# A minibinder against Spirosoma TonB

The target is the energy transducer TonB from Spirosoma, possibly a single domain of it: MKTLFAYLGMLLMTITLTHGQATKSSLTKDSDFLQLMAKSLRYPQSARQAEKVAKAYIEFKIDDLGKVADISVLNPDNVDTSFKEETKRIMSQLPAQKPIYAGKYVLPVIFVLEGSGRVLKPREEAITFVQSLPKESILSEVYVVGYLQ

The starting binder is a 93-residue miniprotein: MEPLTDEERDAFRRAADRASPILLKRRGIAMNFGDQGNLVVVGMELEHIAEVLEVFERFLRQEGVSERQKRRVLARFRARIREIELQLEAEAQ

Modelled complex:
Amino acid sequence: MKTLFAYLGMLLMTITLTHGQATKSSLTKDSDFLQLMAKSLRYPQSARQAEKVAKAYIEFKIDDLGKVADISVLNPDNVDTSFKEETKRIMSQLPAQKPIYAGKYVLPVIFVLEGSGRVLKPREEAITFVQSLPKESILSEVYVVGYLQ
Amino acid sequence: MEPLTDEERDAFRRAADRASPILLKRRGIAMNFGDQGNLVVVGMELEHIAEVLEVFERFLRQEGVSERQKRRVLARFRARIREIELQLEAEAQ
């Protein structure tokens, strides 16, 4: 009995490690996930009118049932409330993902505005905590480009 | 900076709709120009930015978008390429 649990523990750890590596490659290549993110994210109208920009680091988890959970903004002091609300709204409304993607992720979302003099500055990208994370957990940047109206 | 016209927004949308399946197949990059007049690009790595611009610009040209408006739409991506070039030069020293 104890040797069976040790084998199952090692098997589960092996699966988790392989799953985690495949998850980074597979999630960033999953056409349904990519297209849903591209169609769903908006430049908040209030931020557009106030000419606000941000780089938001969104932490989230995909659990063993594929549910997206534990959504938070890692750099909240550098991100206007409108951007925090938009990203949390979209992530919380995602359908269950494939359970093979179970794991923990950080998604950088870059909000920039064409026709404005506002650009992101290094201080506004306050990423010290994110730099301490394994680079494998950080997904490719999402660009959300707004246009002045 | 003048607002985009409805015709310009539609042209940008059609160009993004044509670019996205190509970029998705080649690089795993999704692109969408949304109803609220924002461009969203997902899955892009820094080394792919120049290719994304070339593909999108090609379809913008085919939709008849002027050079002025193409520069307007692409300005932030071009600025990002310049930042990357400067970073790579610094690292090579």

At the outset, binder strand 2 pairs with the target strand at Y143 and V145, laying side chains against the target helix around L34 and A38. Binder helix 3 reaches toward target V112 and E114. All structures and binding outcomes here are predicted, not measured. Each mutant is made from the best design so far, the reference, and compared with it.

## Strand 2 and a nearby loop

V42L is predicted to bind about as well as the reference and is not kept. Leucine meets the same target residues as valine (L34, M37, A38 and V142), so this hydrophobic patch seems to accept an extra carbon without rewarding it.

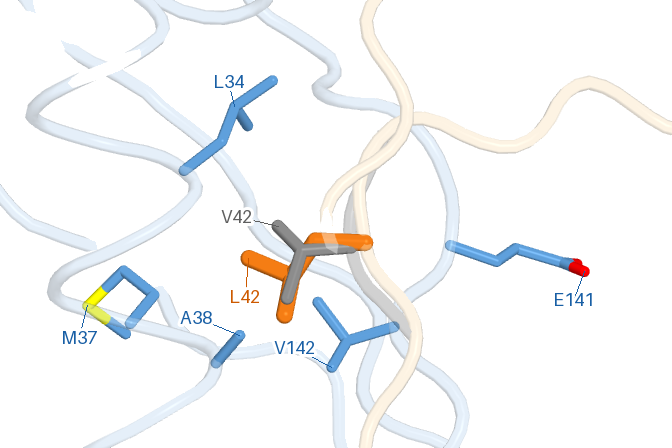
V42L beside target L34, M37, A38 and V142, with the old side chain gray, the new one orange and target residues blue. The close-ups each come from a single predicted structure, whose polar contacts are dashed; some don't hold up in repeat predictions, and the text doesn't count them.

With N38Q, predicted binding improves, and this mutant becomes the reference. The strand 2 asparagine hydrogen-bonds to the backbone of target L41; glutamine bonds to target R48 instead, still resting on R42. Its longer reach may help, though binder L4 also gains a backbone bond to target L148, so the benefit need not be local.

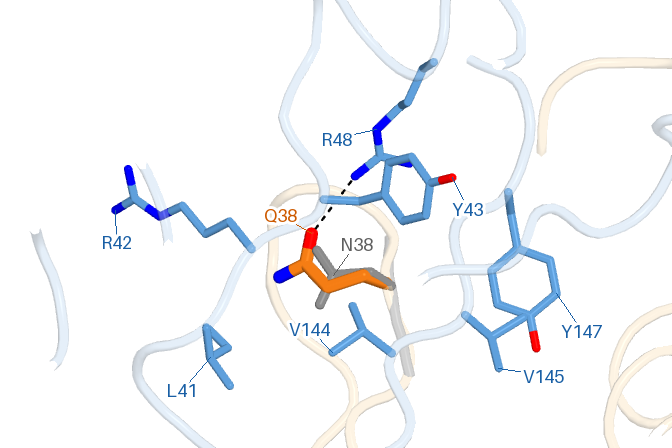
N38Q with target L41, R42, Y43 and R48.

G28W seems not to matter for modelled binding and is set aside. The loop glycine only grazes target T28 and L34, while tryptophan lies against K29 and L34. The added surface at this edge brings no evident return.

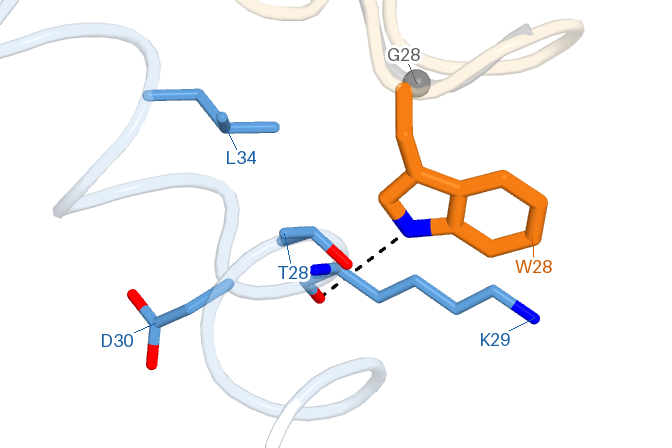
G28W near target T28, K29, D30 and L34.

## Helix 3

V73A with R80G is predicted to bind better than the reference, and both substitutions are carried forward. Binder V73 contacts target Y147, whereas alanine has no steady partner. Binder R80 packs against target I110 and Y143 and forms salt bridges with E125 and E141, but sits near the positive K55; glycine only brushes E114, V145 and Y147.

The pose shifts, and binder D35 gains a salt bridge to target R42. Removing bulk or charge repulsion may let the helix settle differently, but neither substitution can be credited alone.

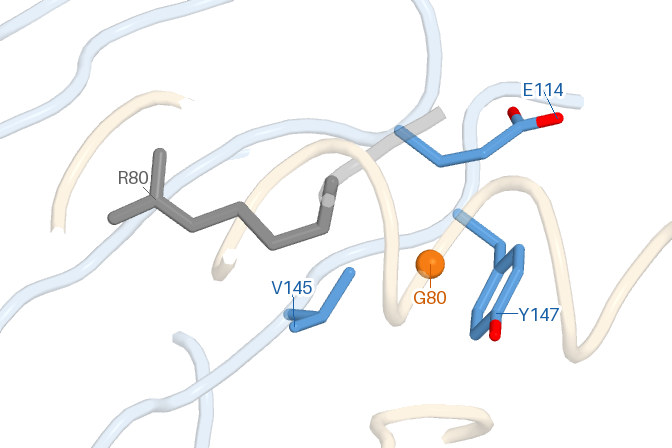
R80G with target E114, V145 and Y147, the old binder laid onto the new pose.

For G28W with Q87Y, predicted binding deteriorates, so the pair is dropped. Tryptophan now finds no steady contact. In helix 3, tyrosine keeps the glutamine's packing on target I110, L120 and Y143, but trades a hydrogen bond to the L120 backbone for one to K55. Since G28W was neutral earlier, I suspect the tyrosine, although that comparison preceded the change of pose.

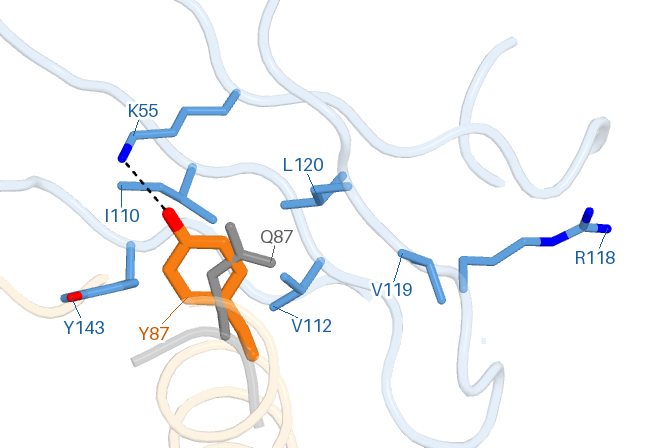
Q87Y among target K55, I110, L120 and Y143.

## Along the binder's sheet

G37S appears to make no difference to predicted binding and is not retained. The strand 2 glycine lightly touches target R48, V145 and Y147, and serine makes a backbone hydrogen bond with Y147. Binder Q36 meanwhile loses its bond to target Q45, perhaps offsetting the gain.

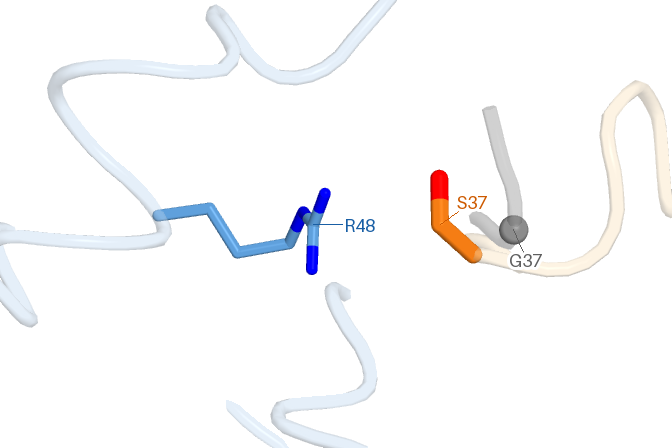
G37S near target R48.

V40A with F77V is expected to match the reference, which stays. Alanine on strand 2 keeps contact with target A38 but loses V144. Position 77 in helix 3 hardly reaches target Y147 with either residue, so neither large side chain seems essential in this pose.

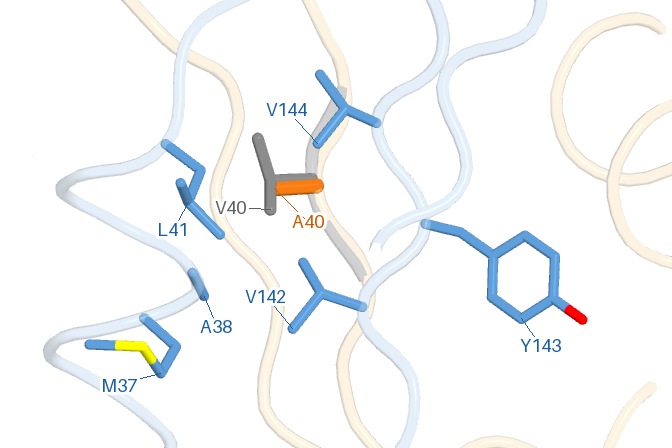
V40A with target A38, V144 and their neighbors.

With N32Y, binding probably persists unchanged in the model, and asparagine stays. Both side chains lie on target A38 and K39 from strand 1, so the ring finds no new partner.

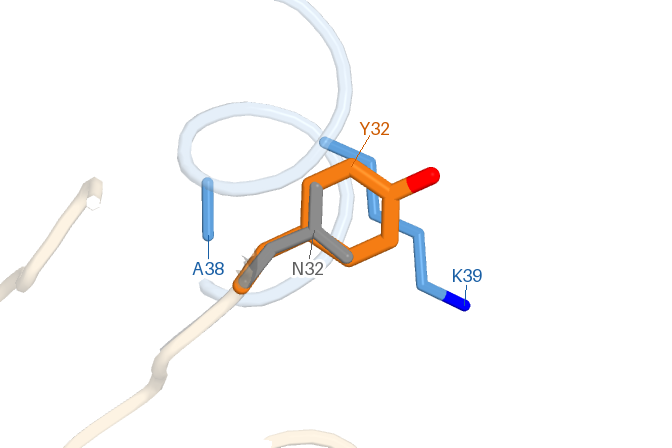
N32Y against target A38 and K39.

N32H with E91K seems to leave predicted binding where it is, and neither is kept. Histidine also rests on target A38 and K39. In helix 3, E91 pairs with target K55 while sitting near the like-charged E141; lysine pairs with E141 instead. With both charges nearby, either sign can apparently find a partner.

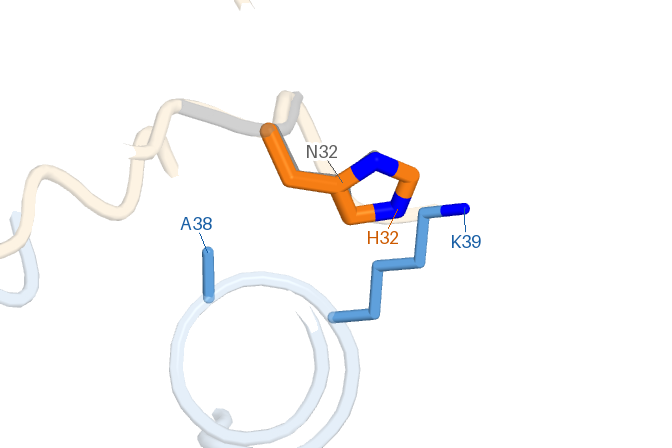
N32H against target A38 and K39.

## The outer helices and the target's loop

A15S with E83Q is predicted to equal the reference and is passed over. Position 15 in helix 1 has no steady target contact either way. In helix 3, E83 packs along target V112, L113 and E114, and hydrogen-bonds to S116 and the backbone of G115 and G117. Glutamine keeps the packing and bonds to the G117 and R118 backbone, suggesting that reach and polarity matter more than charge.

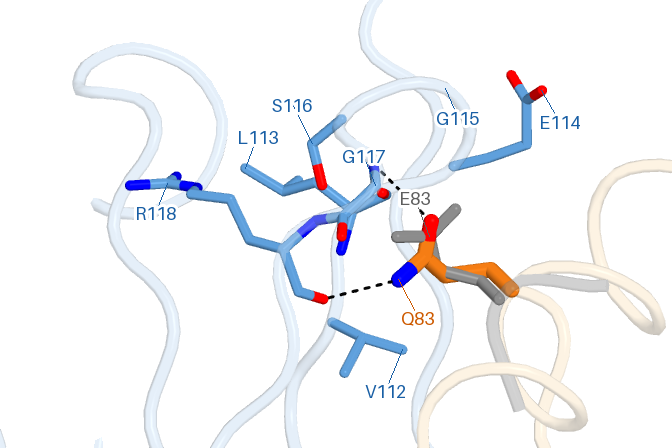
E83Q beside the target stretch from V112 to R118.

## The strand pairing

For M31F with L39G, computed binding holds steady, and the reference stands. Position 31 on strand 1 scarcely meets target A38 in either form. Glycine at 39 loses the leucine's packing on target Y147 but preserves the backbone bond to V145, which may be this position's main contribution.

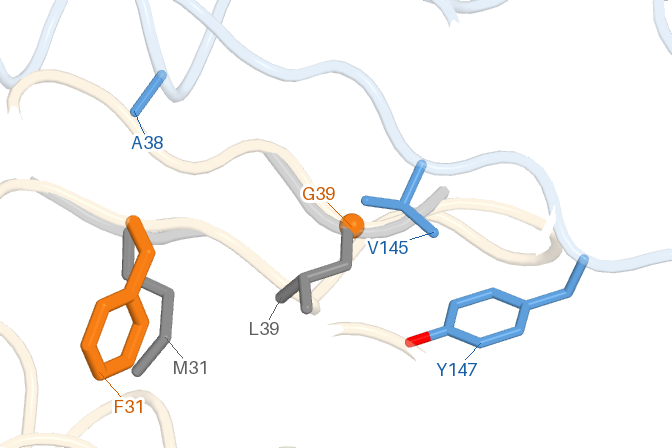
L39G and M31F with target A38, V145 and Y147.

V40I seems neutral for predicted binding and is not adopted. Isoleucine touches target A38 and V144, just as valine does. Together with the earlier alanine, this suggests some latitude in size.

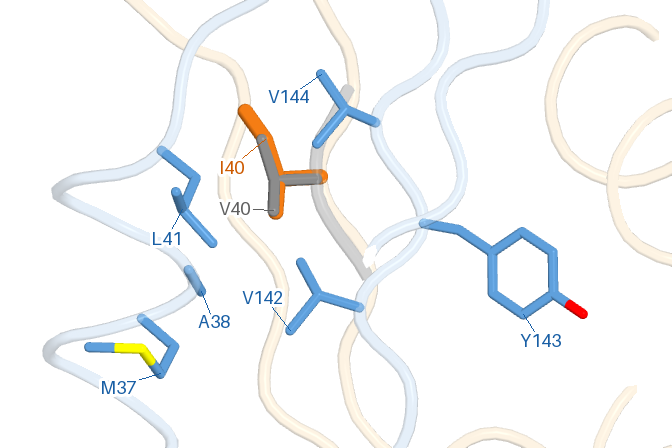
V40I with target A38, V144 and their neighbors.

## Around the pairing strand

M44V with R76H is expected to bind about as well as the reference, and neither is carried forward. Loop residue M44 has no steady contact, while valine reaches target Y143. In helix 3, histidine retains the arginine's packing and backbone bond with target Y147, but loses the E114 salt bridge and the bond to the L148 backbone. Either those links are dispensable or the valine compensates.

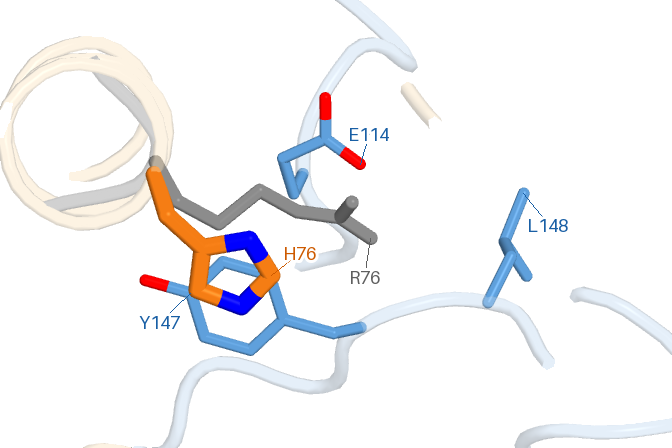
R76H with target E114, Y147 and L148.

With Q38D, predicted binding is about the same, so glutamine remains. In this pose it lies against target R42 and V144, without its earlier bond to R48. Aspartate instead packs on Y43 and bonds to its backbone. That a short side chain serves here argues against length alone explaining the N38Q gain.

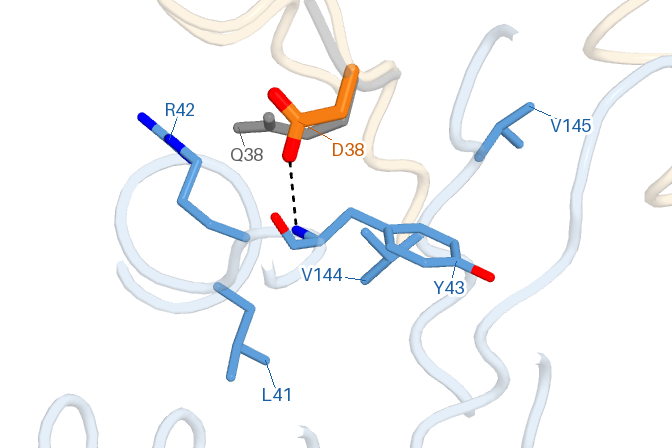
Q38D with target R42, Y43 and V144.

R76K with E83Q seems not to alter predicted binding, and the reference is retained. Lysine preserves the salt bridge to target E114 and the contacts with Y147, losing the bond to L148. Glutamine again packs along target V112 to E114 and bonds to the G117 and R118 backbone. Both substitutions preserve much of the original chemistry, which may explain the tolerance.

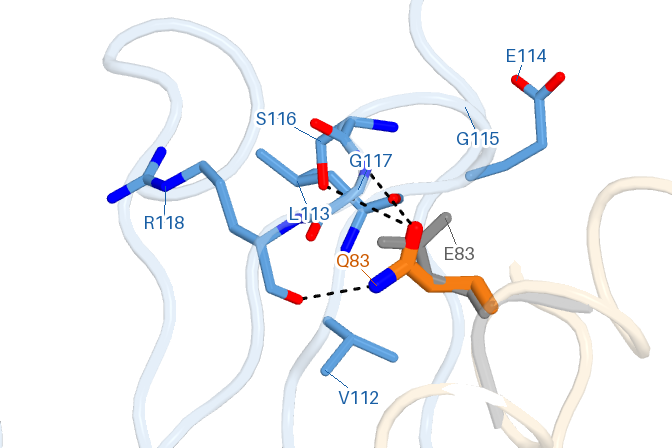
E83Q, from the mutant with R76K, beside target V112 to R118.

## The whole interface

The best design carries N38Q, V73A and R80G. It is predicted to bind far better than the start, with a confidently modelled interface.

Its sequence is: MEPLTDEERDAFRRAADRASPILLKRRGIAMNFGDQGQLVVVGMELEHIAEVLEVFERFLRQEGVSERQKRRALARFRAGIREIELQLEAEAQ

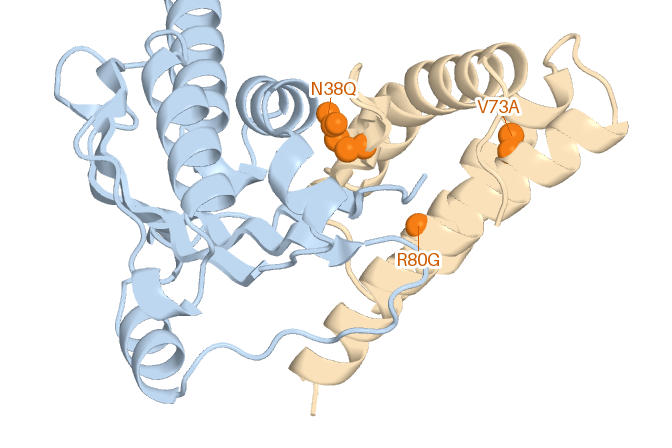
The final complex, with the target pale blue, the binder pale orange and the side chains that differ from the start as orange spheres.

The predictions favor a binder that pairs with the target's strand, through the backbone of binder positions 39, 41 and 43 to target V145, Y143 and E141. Modest hydrophobic side chains at binder 40 and 42 cover target M37, A38, V142 and V144. Nearby, a polar residue suits 38, with glutamine predicted better than asparagine, while binder D35 complements target R42.

On helix 3, the predictions favor small residues at 73 and 80, tested only together. In that pose, binder I84 and L88 cover target Y143, and long polar side chains at 83 and 87 bond to the target loop between G115 and L120. Arginine or lysine at 76 pairs with target E114, though that bridge may be optional, and 91 appears to accept either charge.

Extra bulk at 28, 32, 40 or 42 brings no predicted gain. The combinations to avoid are valine at 73 with arginine at 80, and tryptophan at 28 with tyrosine at 87, where the modelled loss may reflect giving up the glutamine's bond to the target backbone.